# Side-chain choices for a minibinder against a HAD-superfamily hydrolase

This site asks a binder to fit a surface made largely of loops, where nonpolar side chains lie among charged groups and exposed backbone. Covering nonpolar atoms is generally favorable, but any polar group buried with them gives up water and needs a new partner. The target is a HAD-superfamily hydrolase (subfamily IA, variant 3) from Cellvibrionaceae, and the binder is a helical miniprotein of 73 residues.

Target sequence: MLIIFDCDGVLVDSEKLAAQVFADALAERGLAITAQTCFSVFKGHTLANCFEILRTQFAFEVPPDFAQQLDIKTKHAFTHNLKPVAGVRELLADLVKRGVPFCVASNGGHDKIAHSLTVTGLIKYFPENRFSAEDVARGKPAPDLFVYAAEAMGVPVEFARVIEDSYTGLKAARAAGIKSFFYGASSKECDQLEAIQFDNMALLPGLL

Starting binder sequence: SVSVERLRRIARVLFRAKASPLDAFAGRPETPAMREKRRLYRQIMAMKRAKRVEDLTEGELREVYRLARQLYA

Backbone model:
Amino acid sequence: MLIIFDCDGVLVDSEKLAAQVFADALAERGLAITAQTCFSVFKGHTLANCFEILRTQFAFEVPPDFAQQLDIKTKHAFTHNLKPVAGVRELLADLVKRGVPFCVASNGGHDKIAHSLTVTGLIKYFPENRFSAEDVARGKPAPDLFVYAAEAMGVPVEFARVIEDSYTGLKAARAAGIKSFFYGASSKECDQLEAIQFDNMALLPGLL
Amino acid sequence: SVSVERLRRIARVLFRAKASPLDAFAGRPETPAMREKRRLYRQIMAMKRAKRVEDLTEGELREVYRLARQLYA
């Protein structure tokens, strides 16, 4: 099988850190919302969608330089504080030993994916097998990214598996016709989208 | 049973790959499992070099499918 990993929340433990950076950046610009609210509202969205939500739901006019400044702050925070998800390093080493091919497919841009994997020491597992919503017409929850990743790897979708931590990603996997595994404590998304739930990366090889 | 149409679609995906499924193994000490995956991959690529996917017989399509199932087992 081909294993298609999500990046944020699956390979790198970035979601809470990114939410705190976003909340701090908004507070600097006069919108006081918590990191927890940022996490729950913006998780799984593209940056463009996040800005639309800010405009329509929070009455926040996104400054022209906000995306650039947010990127700088996020890179700085990730450089100093980003960790791999627990057990992921061992999992990737085991997949290599077993000859199981894998790739990463993320709604994040290529630069963000490469930076996250570099600062966590995982980039060596992903020299050419990195795929981004930038490569396709529609990101998650549309199927386009996962279909593209499987086809680019030369793997029919029947032989692919998706590892995700978000409802948006599980919807994308189901729309692509690819079996999915949900990394997380909650099973709500699992039940709705027929994903296999697990909460420890060490369990994944036995579930595949 | 997989239809001939489906077998040909599967072979087309395998023959048009933009990235090697072995990219994650680059620069790593070779294990027996990696060696077997490389052997299977070379067999599929030899069939790609020999014929266009449109020209494969049903028997050849089933062989490509058998090799792919082993490669991605």

Every structure and effect on binding described here is predicted by computation, not measured. Each variant is compared with the template, meaning the best design up to that point.

## 1. A73G

A73G outperforms the starting design in silico. The binder's C-terminal residue only grazes target Met1, whether it is alanine or glycine. Elsewhere, binder Arg6 gains packing against target Glu158. Glycine may let the chain end settle more freely, but the local contacts do not explain the gain. A73G enters the template.

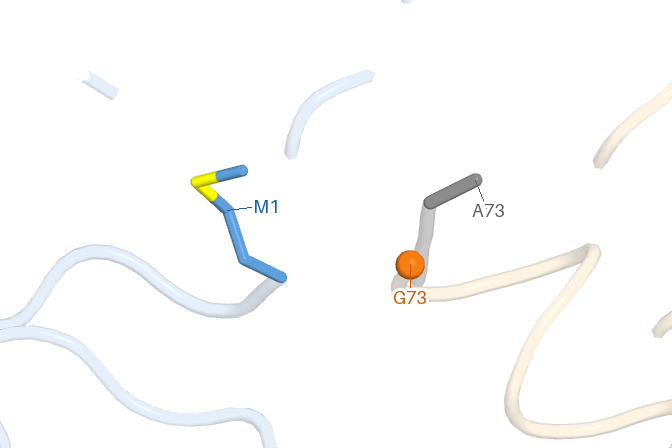
A73G beside target Met1, with the old side chain in gray, the new one in orange and target residues in blue. Here and below, any dashes link polar atoms that lie close in one sampled model; the text counts only contacts that most of the models share.

## 2. Y65I

Y65I is predicted to be very harmful. In the template, Tyr65 on binder helix 4 rests against Phe159 in a target loop. With isoleucine, the binder cannot be placed on the target with confidence. A shorter, branched side chain probably cannot reproduce the broad contact between two aromatic residues. Tyr65 stays.

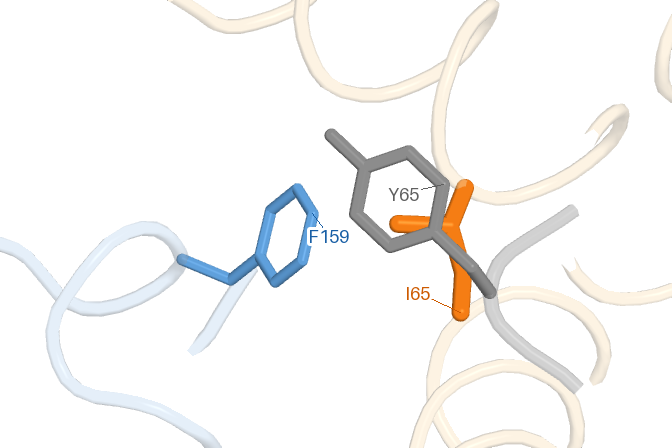
Y65I shown with target Phe159.

## 3. A68L+Y72W

The pair A68L+Y72W underperforms the template in silico. Both positions lie on binder helix 4. Leu68 keeps alanine's contact with target Phe159 and also reaches Pro156. Trp72, like the tyrosine it replaces, touches target Pro101, Val155 and Phe159 and forms a backbone-to-backbone hydrogen bond with Met1.

However, binder Val13 loses target Val155, and binder Arg28 loses target Tyr125. The added bulk may shift how the binder sits, though neither mutation can be blamed individually. Neither is kept.

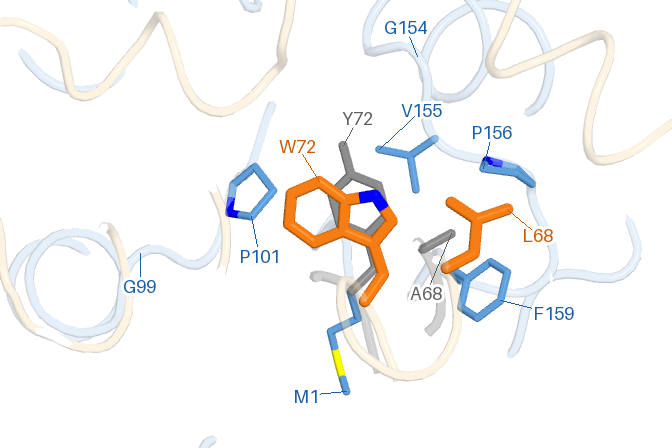
A68L+Y72W among target residues including Met1, Pro101, Val155, Pro156 and Phe159.

## 4. V13A+K37F

V13A+K37F underperforms by a wide margin in silico. In the template, Val13 on binder helix 1 covers target Gly154, Val155 and Pro156, while Lys37 on helix 3 lies against target Gly99. The variant yields no reliable model of the complex. Alanine may leave a gap over the loop, phenylalanine may fit poorly beside the glycine, or both. The template is unchanged.

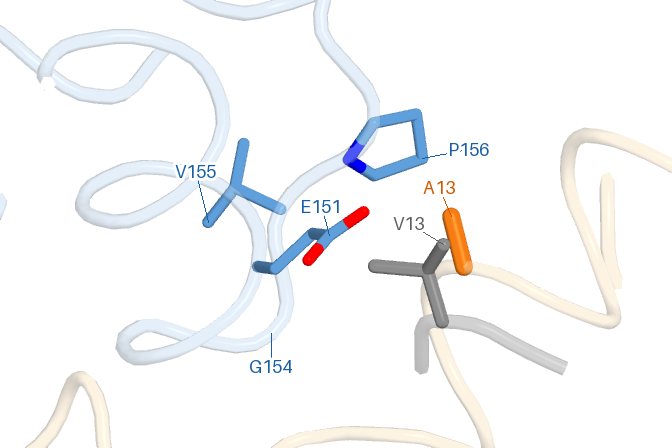
V13A shown with target Glu151, Gly154, Val155 and Pro156.

## 5. L14H+T31E

The combination L14H+T31E is predicted to be severely harmful. Leu14 on binder helix 1 ordinarily touches target Pro156. Thr31, in a binder loop, leans on target Lys97 and hydrogen bonds to its backbone. After mutation, the binding arrangement is too uncertain to read. Histidine brings polarity to a nonpolar contact, and charged glutamate cannot donate a hydrogen bond as threonine can, so either could be responsible. Both are dropped.

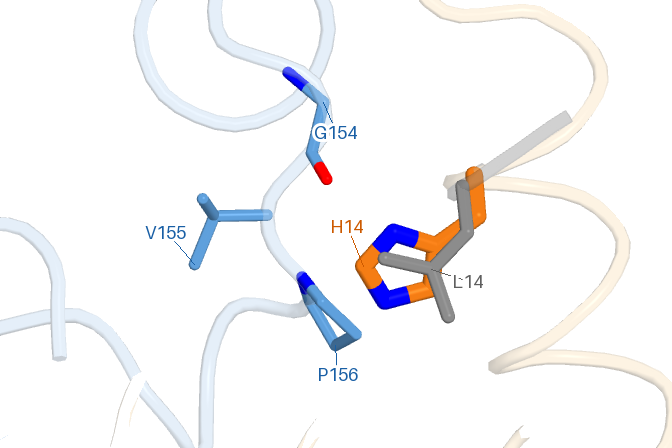
L14H next to target Gly154, Val155 and Pro156.

## 6. R6N+I10R

In silico, R6N+I10R greatly underperforms the template. On binder helix 1, Arg6 forms a salt bridge with target Glu158, and Ile10 sits against target Pro156 and Glu158. No trustworthy placement emerges for the variant. Asparagine gives up the charge pair, while arginine puts a long, charged side chain where a compact one met proline. This variant alone cannot separate the two effects, and it is set aside.

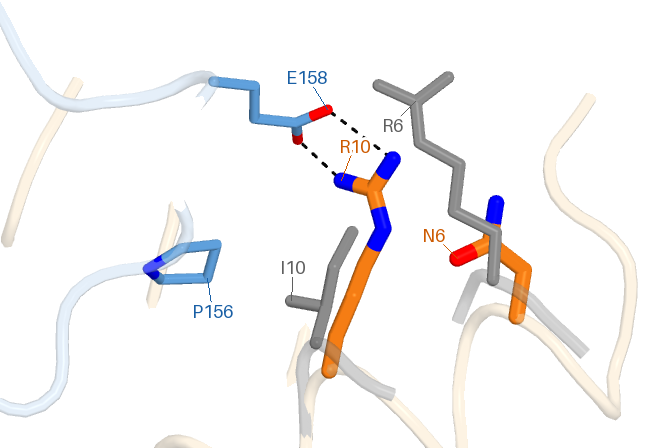
R6N+I10R shown with target Pro156 and Glu158.

## 7. A19R+R28F

In silico, A19R+R28F greatly outperforms the template. Both positions are in binder loops. Ala19 makes only glancing contact with target Met153, whereas Arg19 hydrogen bonds to the backbone of target Glu128 and touches Phe131. The backbones of binder Lys18 and Arg19 also form hydrogen bonds with that of target Ala152.

Binder Phe28 retains arginine's contacts with target Val96 and Tyr125 and adds Lys124. The gain could come from the new hydrogen bonds, from an uncharged side chain against these helical residues, or from both. The two mutations are carried forward together.

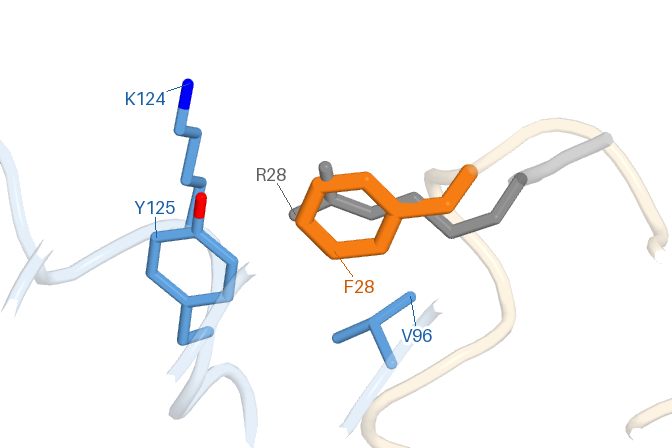
R28F beside target Val96, Lys124 and Tyr125.

## 8. K37S

K37S is predicted to be harmless, with no clear benefit. Lysine on binder helix 3 lies against target Gly99, and serine instead hydrogen bonds to that residue's backbone. One modest interaction seems to replace another. This suggests that losing lysine is not in itself the trouble in V13A+K37F, although introducing phenylalanine could be. The template keeps Lys37.

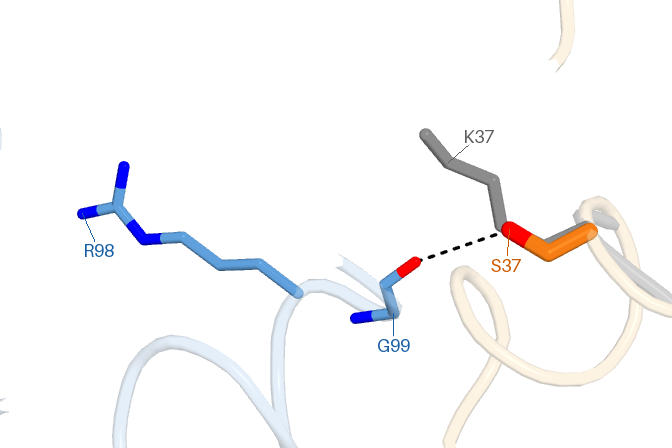
K37S shown with target Arg98 and Gly99.

## 9. A24I

A24I is predicted to be helpful. On binder helix 2, alanine touches only Phe102, in a target strand, while isoleucine also reaches target Pro101 and Asn129. The larger side chain plausibly fills space that alanine leaves open.

Other contacts shift as well. Binder Arg19 gains a salt bridge with target Glu128, Leu22 meets target Pro101, and Lys37 hydrogen bonds to the backbone of target Arg98. In exchange, binder Val13, Lys18 and Arg19 lose their links to target Gly154, Ala152 and Phe131, respectively. A24I joins the template.

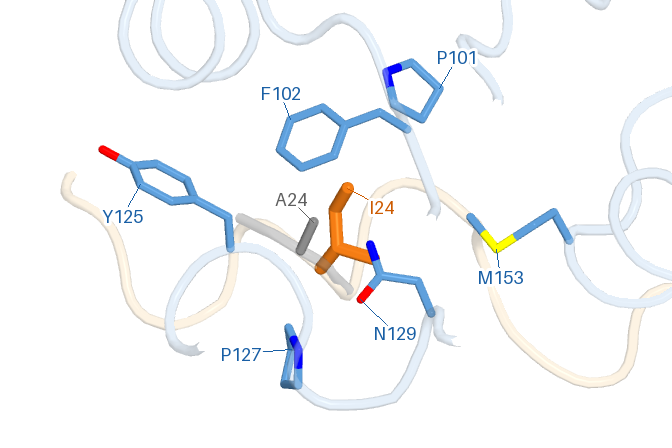
A24I among target residues including Pro101, Phe102 and Asn129.

## 10. F25V

With F25V, the design underperforms in silico. Phe25 on binder helix 2 spreads across target Val96, Gly99, Val100 and Pro101. Valine gives up all of these and touches only target Phe102. Since both side chains are nonpolar, the ring's reach and shape are probably what matter. Phe25 is retained.

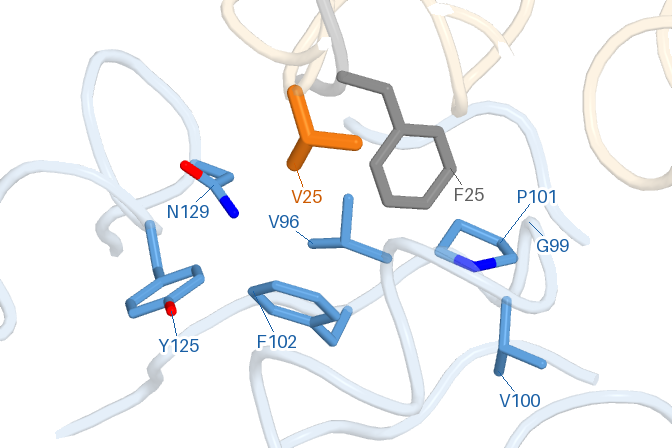
F25V with nearby target residues, including Val96, Gly99, Val100, Pro101 and Phe102.

## 11. I24Y

I24Y performs about as well as the template in silico. Tyrosine keeps the contact with target Asn129 but trades Pro101 and Phe102 for Pro127, Glu128 and Met153. Binder Phe25 picks up target Phe102, while binder Leu22 loses target Pro101. The gains and losses appear to balance, and Ile24 remains.

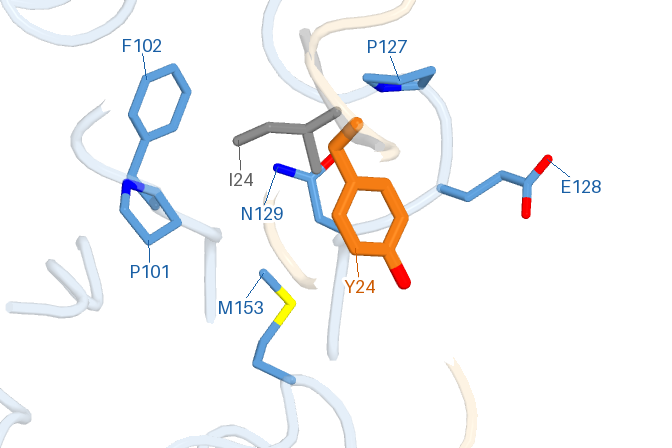
I24Y shown with target Pro101, Phe102, Pro127, Glu128, Asn129 and Met153.

## 12. R6E

The charge reversal R6E is predicted to be harmless. Binder Arg6 both touches target Glu158 and pairs with its charge, whereas glutamate finds no lasting partner on the target. The salt bridge therefore seems to contribute little, as is common for ion pairs exposed to water. By inference, I10R is the likelier problem in R6N+I10R, though it is not tested alone. With nothing gained, Arg6 stays.

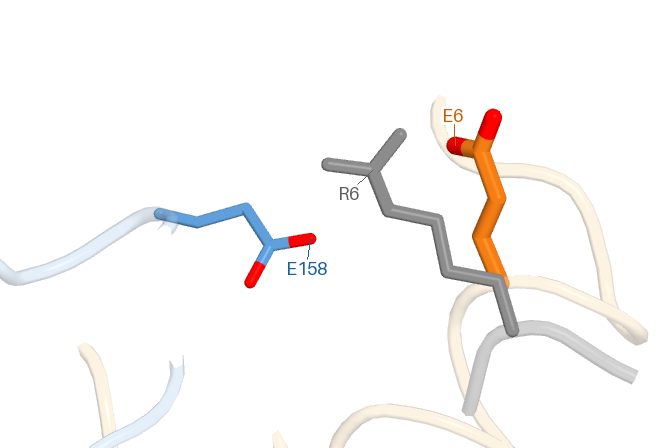
R6E beside target Glu158.

## 13. I24Q

The I24Q variant roughly matches the template in silico. Where isoleucine contacts target Pro101, Phe102 and Asn129, glutamine keeps Pro101 and hydrogen bonds to the backbone of Phe102. Binder Leu22 again loses target Pro101. Because isoleucine, tyrosine and glutamine fare alike, this position seems to reward reach beyond alanine more than any one chemistry. The template still carries Ile24.

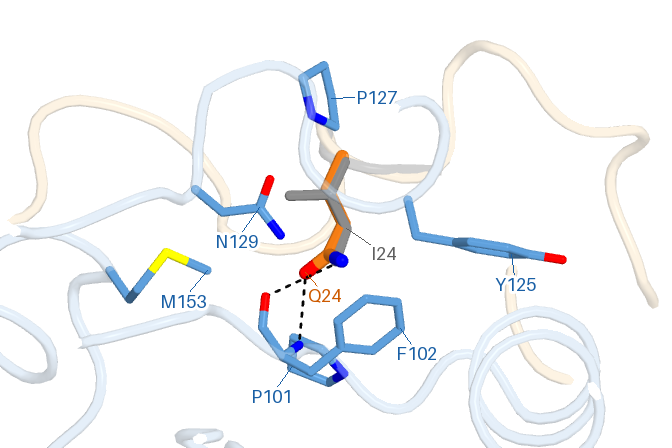
I24Q among target residues including Pro101, Phe102 and Asn129.

## 14. F28V

F28V is predicted to be neither helpful nor harmful. Valine in this binder loop holds on to target Val96 but loses Lys124 and Tyr125. Meanwhile, binder Tyr72 exchanges packing against target Pro101 for Met1. The ring at position 28 thus looks dispensable here. The earlier gain from A19R+R28F could still reflect either adding Arg19 or removing Arg28. Phe28 is kept.

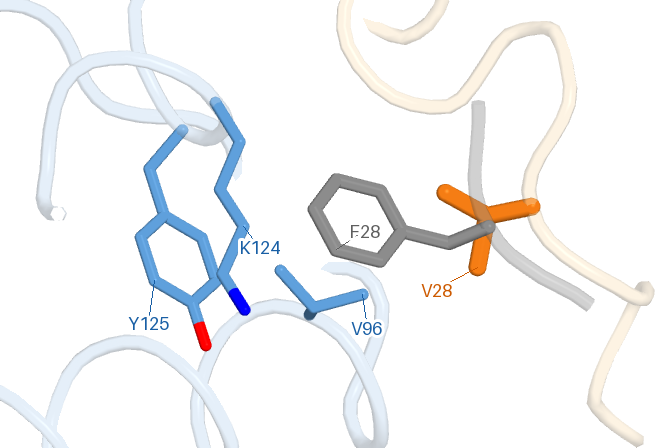
F28V shown with target Val96, Lys124 and Tyr125.

## 15. I10H

I10H comes out about level with the template in silico. Histidine on binder helix 1 touches target Pro156 and Glu158, just as isoleucine does. The position apparently accepts some polarity when that packing is preserved. The mutation is not adopted.

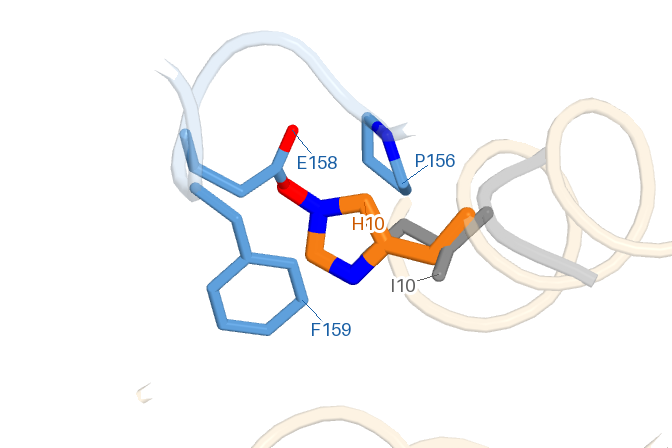
I10H next to target Pro156, Glu158 and Phe159.

## The resulting design and what the target favors

The best design carries A19R+A24I+R28F+A73G. It far outperforms the starting design in silico, and its interface is predicted with confidence.

Final binder sequence: SVSVERLRRIARVLFRAKRSPLDIFAGFPETPAMREKRRLYRQIMAMKRAKRVEDLTEGELREVYRLARQLYG

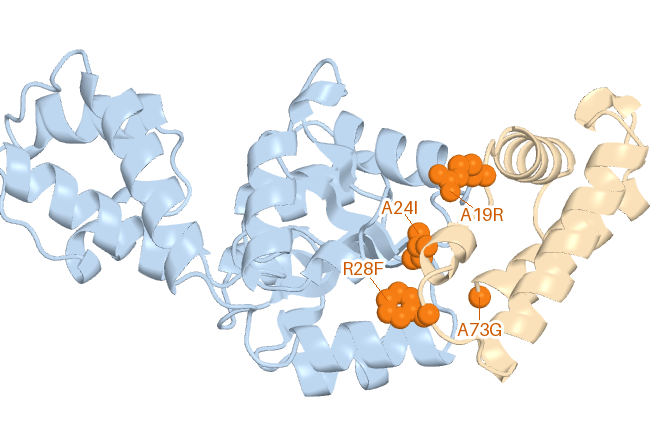
The whole final complex, with the target in pale blue, the binder in pale orange and the side chains that differ from the start as orange spheres.

The predictions favor a binder that covers two largely nonpolar patches. One runs from target Val96 to Phe102 and is best served, among the variants tried, by a broad ring at binder position 25 and something larger than alanine at 24. The other comprises target Val155, Pro156 and Phe159, where aromatic Tyr65 on the binder has the clearest support. Binder Val13, Leu14, Ala68 and Tyr72 also line this patch and appear worth keeping, as does Thr31 with its hydrogen bond to the backbone of target Lys97. The evidence for those residues comes only from paired mutations.

Around these patches, the predictions favor binder Arg19 near target Glu128 together with a nonpolar residue at binder position 28, and glycine at the C terminus. There is room for variation: the binder tolerates glutamate at 6, histidine at 10, tyrosine or glutamine at 24, valine at 28 and serine at 37, each tried separately.

The predictions argue against replacing binder Phe25 or Tyr65 with smaller, branched side chains, and against enlarging positions 68 and 72 together. They also suggest caution on the face of helix 1 that meets target Pro156, since arginine at 10, alanine at 13 and histidine at 14 each belong to a pair predicted to be very harmful.